The target is 2-C-methyl-D-erythritol 2,4-cyclodiphosphate synthase: MSRKPADGDKRRSASARAGAPKKQVARSSSAKKRSAVAAPVTRVFRPRSRDAGPPDLAFRIGHGYDAHRIEAGDGVTLGGVQIPCVWRLIAHSDGDVLIHALCDALLGACALGDIGKFFPDTDAKFKGVDSRELLRDVVARVDDLGYAVVNADLTLISEVPKVAPHVNLMRARLAEDLRVSPGAVNVKATTNERMGHIGRKEGMAGHAVVLIALRGDRSA

The starting design is an 87-residue minibinder: MADFDGLTEEEYQVLESVLGSIDDPLTPAQARYVVRVLLRYLNLTPEEKERVARAMEEYIARHEGIGVDEFAEAFRAEVAAARRARR

Predicted starting complex, target first:
């Protein structure tokens, strides 16, 4: 699995302001248009179709990886949590490497491609976006396919900042967006022991692994 | 309310978070930058921010290098002093 997000993201300021989507994806267009719902009086029974593709897997895994440069700034956003520090992430969005890796893991679990397919950095409506909005959009797509998240495990690789004080809040926010309990989400961090480009504080990286499962009730 | 030497618990966590991301000791330029970052996050009035910024500039100007612990102590003291000053 080739690992480098679209290179264009590296030029953006990580300001999480006016560019954030105004509405959750799952809510903004979710006035479901059931077809005019009027079934014919004598209904011709047709098998329900959930997918036109290959046989459903009861469980699917996905993995995601993301990396961004850092430079002098006044804070980073990781796992949906703003962390005051003397660094900033260089990205088209807020640069949240943990959320971006998680989005790629979810898309990978569904064989839908990667975050760049759905949220290209050439689309101005995603400029400066809060990465939690992207995550909610991806989770809605997973749900539309009949899957629910089971658990997720995330790893930050970075020399800075210290994230241990923020891990529980990250878990809570990610669990909210994934529609699971906080006990289903783990976030951990490690340095690169001062080795290589991460060790030189040129950037940071995130990994995510997710398990999803077919929902038991599909007749909703 | 929780009080950590003149800071709320949340403010103390901000201070620890910012200082945990820098080298020890600070150059004067780094120290000035850290003050700007901290004041962006702390819950101070504009007048209190101005007083802290001025006091910390005087402190920084007297030093060629500043230990992180000494910087933290000085910064907390100036926040407390600015909060005691009434408007």
């Amino acid at each position: 699995m080739s690992r480098k997000p679209a290179d264009g993201d590296k030029r953006r300021s990580a300001s999480a302001r006016a560019g954030a989507p105004k509405k959750q994806v799952a809510r903004s267009s979710s006035a479901k248009k059931r077809s005019a719902v009027a079934a014919p009086v004598t209904r011709v029974f047709r098998p329900r179709s959930r997918d036109a593709g290959p046989p459903d897997l009861a469980f699917r895994i996905g993995h995601g990886y993301d990396a961004h440069r850092i430079e002098a700034g006044d804070g980073v956003t990781l796992g949906g949590v703003q962390i005051p520090c003397v660094w900033r992430l260089i990205a088209h969005s807020d640069g949240d490497v943990l959320i971006h890796a998680l989005c790629d893991a979810l898309l990978g679990a569904c064989a839908l491609g990667d975050i760049g397919k759905f949220f290209p950095d050439t689309d101005a409506k995603f400029k400066g976006v809060d990465s939690r909005e992207l995550l909610r959009d991806v989770v809605a797509r997973v749900d539309d396919l009949g899957y629910a998240v089971v658990n997720a495990d995330l790893t930050l690789i970075s020399e800075v900042p210290k994230v241990a004080p923020h891990v529980n809040l990250m878990r809570a926010r990610l669990a909210e967006d994934l529609r699971v309990s906080p006990g289903a989400v783990n976030v951990k961090a490690t340095t690169n022991e001062r080795m290589g480009h991460i060790g030189r504080k040129e950037g940071m990286a995130g990994h995510a692994v997710v398990l999803i499962a077919l929902r038991g009730d599909r007749s909703a | 309310m929780a009080d950590f030497d003149g800071l709320t618990e949340e403010e103390y966590q901000v201070l620890e978070s910012v200082l945990g991301s820098i080298d020890d000791p600070l150059t004067p330029a780094q120290a000035r930058y850290v003050v700007r970052v901290l004041l962006r996050y702390l819950n101070l009035t504009p007048e209190e921010k101005e007083r802290v910024a001025r006091a910390m500039e005087e402190y920084i100007a007297r030093h060629e290098g500043i230990g992180v612990d000494e910087f933290a102590e000085a910064f907390r003291a100036e926040v407390a002093a600015a909060r005691r000053a009434r408007r």

The site consists mostly of target loops, around Gly73 and Asp74, Pro84 to Val86, and Val160 to Lys162, with Gln82, Ile83 and Trp87 on adjoining strands and His166 on a helix. The binder's first helix brings Val14, Ser17 and Val18 to target Pro84. Its following loop carries Ser21, Ile22 and Asp23, the last paired with target Lys201. From its second helix, Tyr33, Val37, Arg40 and Tyr41 meet the loop containing target Asp74.

All structures and binding outcomes here are computed, not measured. Each candidate is made from, and compared with, the parent sequence, meaning the best design so far.

With Ser21Leu, predicted binding weakens sharply. The binder's serine rests against target Cys85 and Pro161, hydrogen bonds to the backbone of Val86, and bonds to Trp87 through its own backbone. The leucine candidate has no reliable docked position. A bulky side chain without a hydroxyl probably fits poorly this close to the target's main chain.

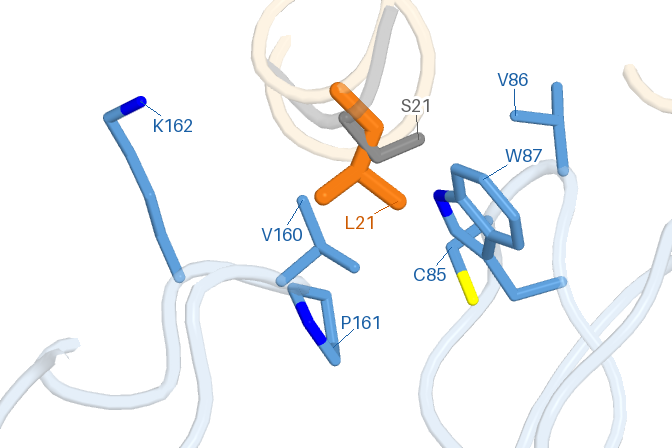
Ser21Leu laid onto the parent's pose near target Cys85 to Trp87 and Val160 to Lys162, with the old side chain gray, the new one orange and target residues blue. Dashes in these pictures mark polar contacts in a single prediction; a bond that most other predictions lack is treated as absent in the text.

The binder with Ile22His is predicted to underperform the parent sequence. Isoleucine packs against target Val86, whereas the histidine candidate cannot be placed with confidence. A polar ring is likely a poor partner for the valine's methyl groups.

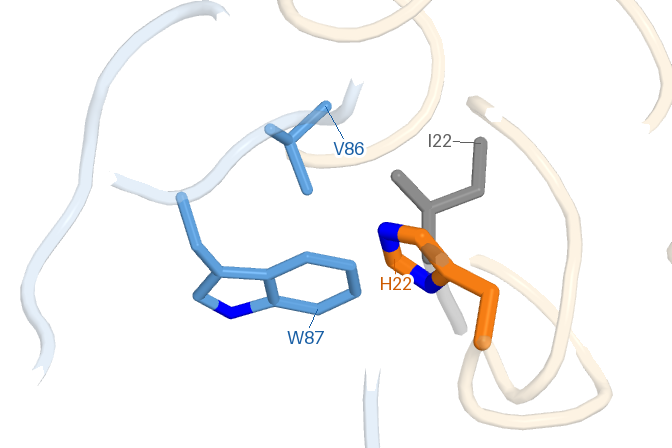
Ile22His beside target Val86 and Trp87.

Introduced into the parent sequence, Tyr41Leu produces no net change in predicted binding. Tyrosine packs on target Asp74 and Pro84 and hydrogen bonds to Gln82 and the Asp74 backbone. Leucine keeps only the packing on Asp74, while binder Tyr33 picks up target Ala72. The contacts do not readily explain why so much can be lost at no cost.

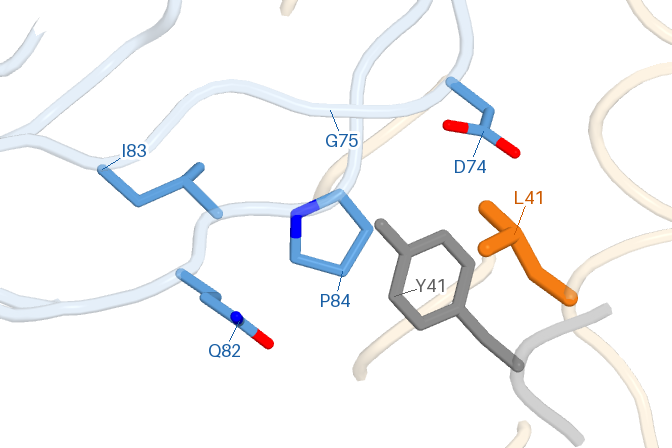
Tyr41Leu among target Asp74, Gly75 and Gln82 to Pro84.

With Tyr33Glu, modelled binding improves greatly, and this candidate becomes the parent sequence. Tyrosine hydrogen bonds to the backbone of target Gly73 and packs on Val86, which glutamate only grazes. Binder Arg36 now takes over the bond to Gly73, and binder Ser21 trades its bonds to target Val86 and Trp87 for packing on Trp87. The benefit may be indirect, with removal of the ring letting neighbouring residues settle differently.

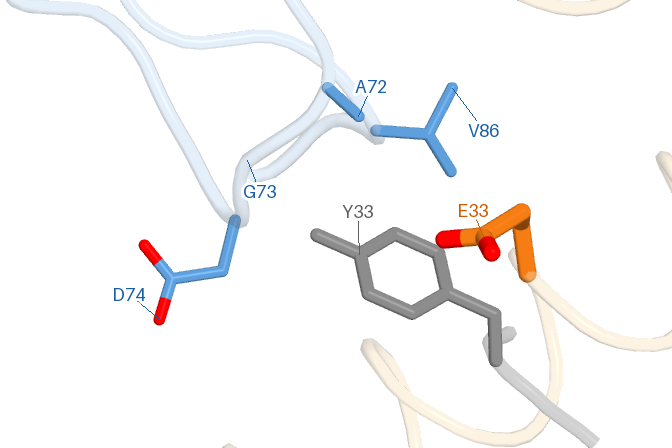
Tyr33Glu near target Ala72, Gly73, Asp74 and Val86.

The binder with Arg40Lys matches the parent sequence in predicted binding. Both side chains lie against target Asp74 and form a salt bridge with it, so either positive group seems to serve. Binder Ile22 loses its contact with target Val86, and the substitution is not kept.

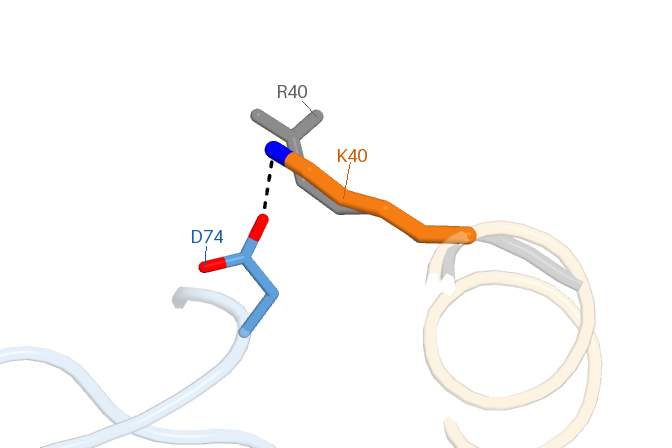
Arg40Lys at target Asp74, with the old binder laid onto the new pose.

Arg40Ile produces a large loss in predicted binding to the target. Isoleucine cannot replace the arginine's salt bridge to target Asp74, and no dependable complex emerges.

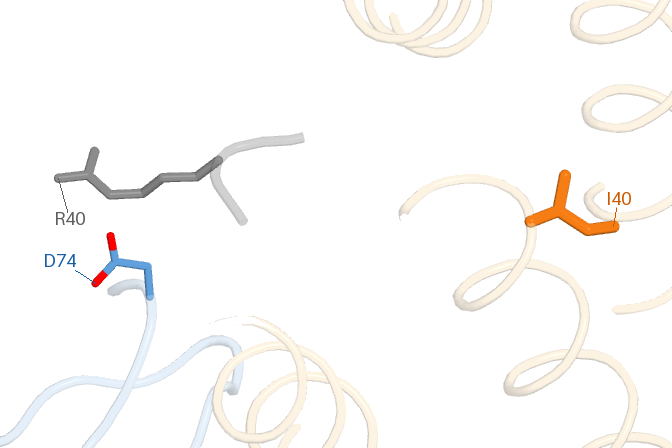
Arg40Ile laid onto the parent's pose beside target Asp74.

With Arg40Leu, computed binding also weakens sharply, again without a reliable pose. Two differently branched hydrocarbons fare badly where lysine is tolerated, which suggests that target Asp74 needs a positive partner here.

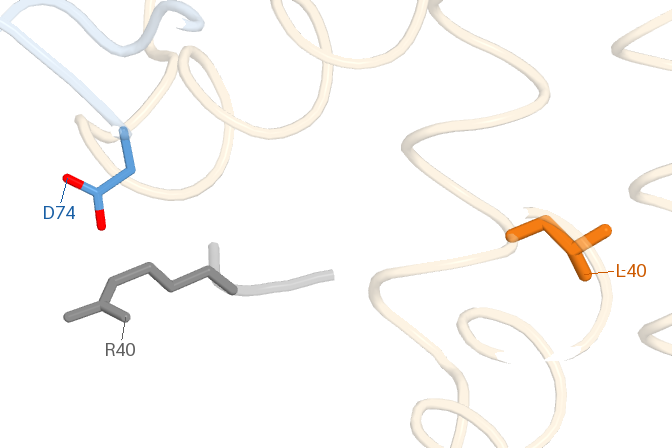
Arg40Leu laid onto the parent's pose beside target Asp74.

The binder with Tyr41Phe is expected to underperform the parent sequence. Phenylalanine still packs on target Asp74 and Pro84 but has no hydroxyl to bond to the Asp74 backbone. Binder Ser21 also returns to its earlier contacts with target Cys85, Val86 and Trp87. The missing bond may matter in this parent, although leucine did without it before Glu33 was introduced.

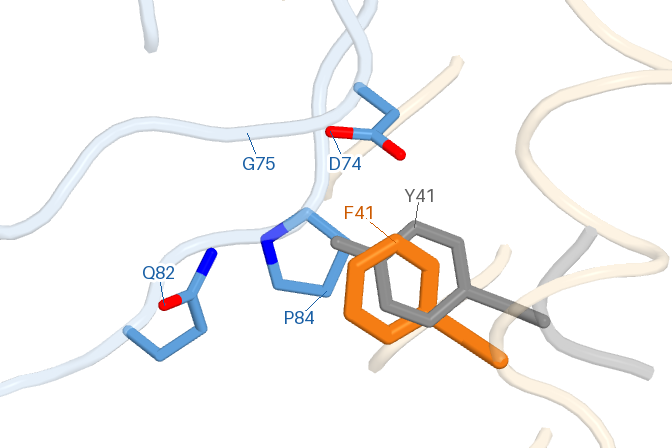
Tyr41Phe among target Asp74, Gly75, Gln82 and Pro84.

Introduced into the parent sequence, Tyr41Ile produces a steep drop in predicted binding. Isoleucine touches only target Pro84, giving up both the bond and the packing at Asp74, and new packing of binder Ser17 on Pro84 does not compensate. Leucine and phenylalanine both retain some contact with Asp74, so losing it entirely may explain the larger penalty.

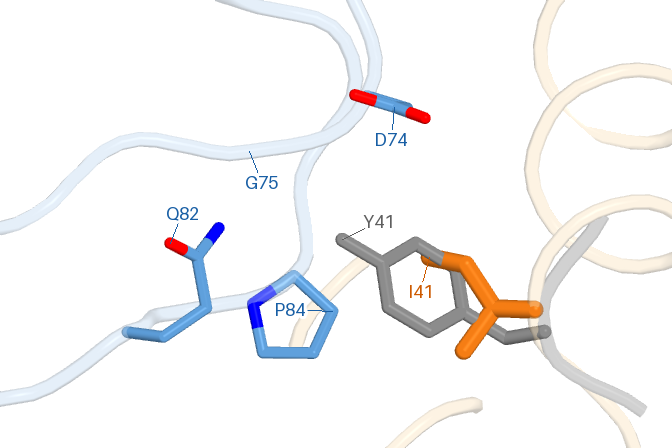
Tyr41Ile among target Asp74, Gly75, Gln82 and Pro84.

With Ser17Thr/Val18Met, predicted binding falls substantially. The serine's hydrogen bond to the backbone of target Pro84 gives way to threonine packing on Pro84 and His166. Methionine reaches target Cys85 as well as the Pro84 that valine touches, while binder Ile22 leaves target Val86. The added bulk may disturb the fit, but neither substitution can be blamed individually.

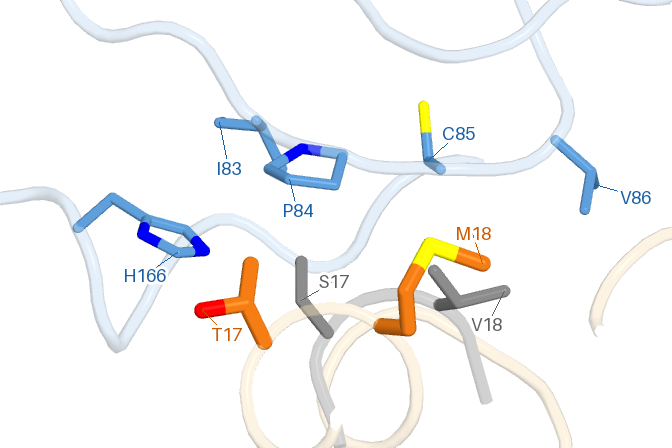
Ser17Thr/Val18Met against target Ile83 to Val86 and His166.

The binder with Ile22Lys underperforms the parent sequence in the predictions. Isoleucine's packing on target Val86 disappears, and lysine finds no lasting partner. Binder Asp23 also loses its salt bridge to target Lys201. As with histidine, a polar group appears ill suited to this nonpolar contact.

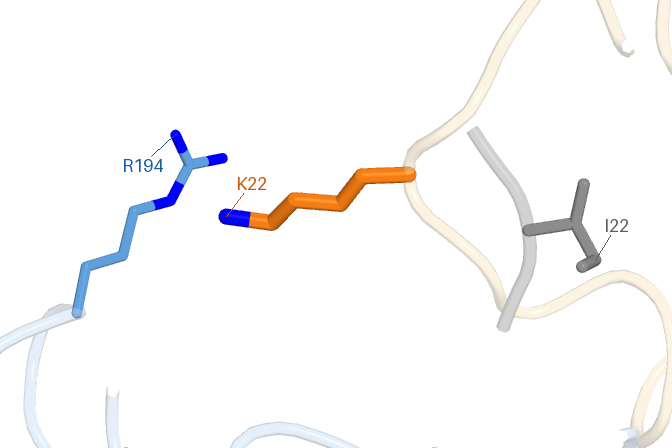
Ile22Lys with target Arg194, the old binder laid onto the new pose.

Ile22Val produces no net change in modelled binding and is not carried forward. Valine preserves the packing on target Val86, so a branched hydrocarbon one carbon smaller seems sufficient. Binder Ser21 shifts as it does with Tyr41Phe, suggesting that this shift alone is not costly.

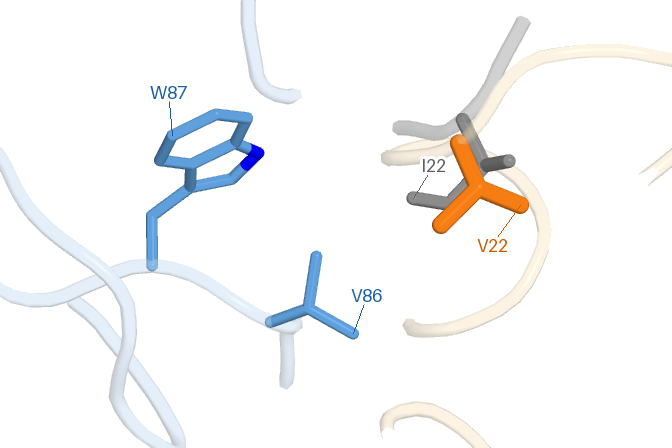
Ile22Val beside target Val86 and Trp87.

With Tyr41Trp, predicted binding improves, giving a new parent sequence. Tryptophan keeps the hydrogen bond to the backbone of target Asp74, presumably through its ring NH. Where tyrosine packs on Asp74 and Pro84, the larger ring covers Gln82, Ile83 and Pro84, and binder Ser17 gains packing on Pro84 too. Combining a donor with a broader surface probably accounts for the gain.

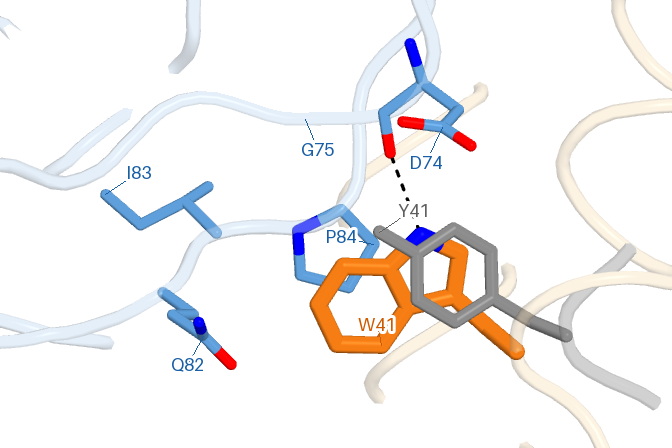
Tyr41Trp among target Asp74, Gly75 and Gln82 to Pro84.

The binder with Ser21Val/Trp41Phe is predicted to fall far short of the parent sequence. In the parent, Ser21 packs on target Trp87 and Val160 and bonds to the Lys162 backbone, while Trp41 bonds to the Asp74 backbone. The candidate removes both side-chain donors and has no trustworthy pose. Earlier results at each position make both substitutions suspect, but their effects cannot be separated.

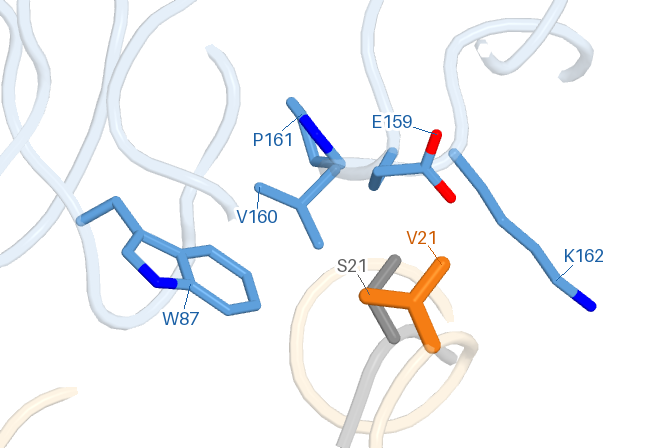
Ser21Val near target Trp87 and Glu159 to Lys162.

Introduced into the parent sequence, Ser17Asp/Arg40Lys produces a gain in predicted binding, and both substitutions are kept. Serine packs on target Pro84 and bonds to its backbone, whereas aspartate packs on Ile83, Pro84 and His166 and hydrogen bonds to His166. Lysine maintains the arginine's salt bridge to target Asp74. Since Arg40Lys alone was neutral in an earlier parent, the pairing of carboxylate and histidine is the likelier source of the gain, though Ser17Asp is never tested alone.

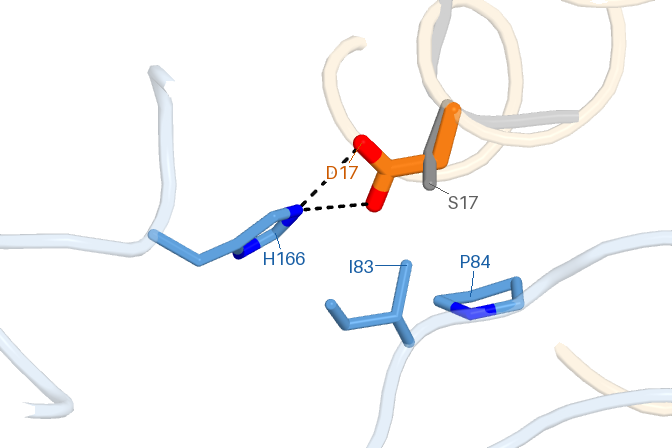
Ser17Asp beside target Ile83, Pro84 and His166.

The best design overall is Ser17Asp/Tyr33Glu/Arg40Lys/Tyr41Trp, which has a confidently modelled interface and is predicted to bind far better than the starting design: MADFDGLTEEEYQVLEDVLGSIDDPLTPAQAREVVRVLLKWLNLTPEEKERVARAMEEYIARHEGIGVDEFAEAFRAEVAAARRARR

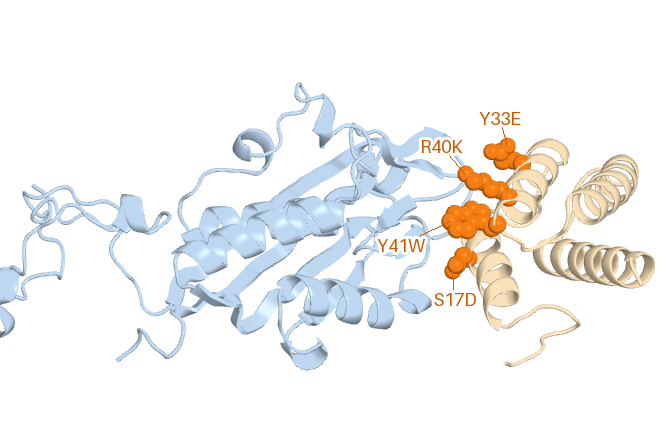
The whole final complex, with the target pale blue, the binder pale orange and the side chains that differ from the start as orange spheres.

The predictions favor a binder that covers target Pro84 and Val86 with nonpolar groups and supplies polar partners to the surrounding loops. Binder Val14 and Val18 rest on Pro84, and Val37 meets Asp74 and Val86. Position 22 suits isoleucine or valine against Val86, rather than histidine or lysine. Position 40 needs arginine or lysine opposite target Asp74, and position 41 does best with tryptophan, which bonds to the Asp74 backbone while packing on Gln82 and Pro84.

The modelled interface also favors a small, polar serine at binder position 21, and aspartate at 17, facing target His166, at least alongside Lys40. Glutamate at 33 is much preferred to tyrosine despite its light contact, with binder Arg36 bonding to target Gly73. The changes to avoid are larger hydrophobic side chains at 21, aliphatic residues at 40, isoleucine or phenylalanine at 41, and the combination of Thr17 with Met18.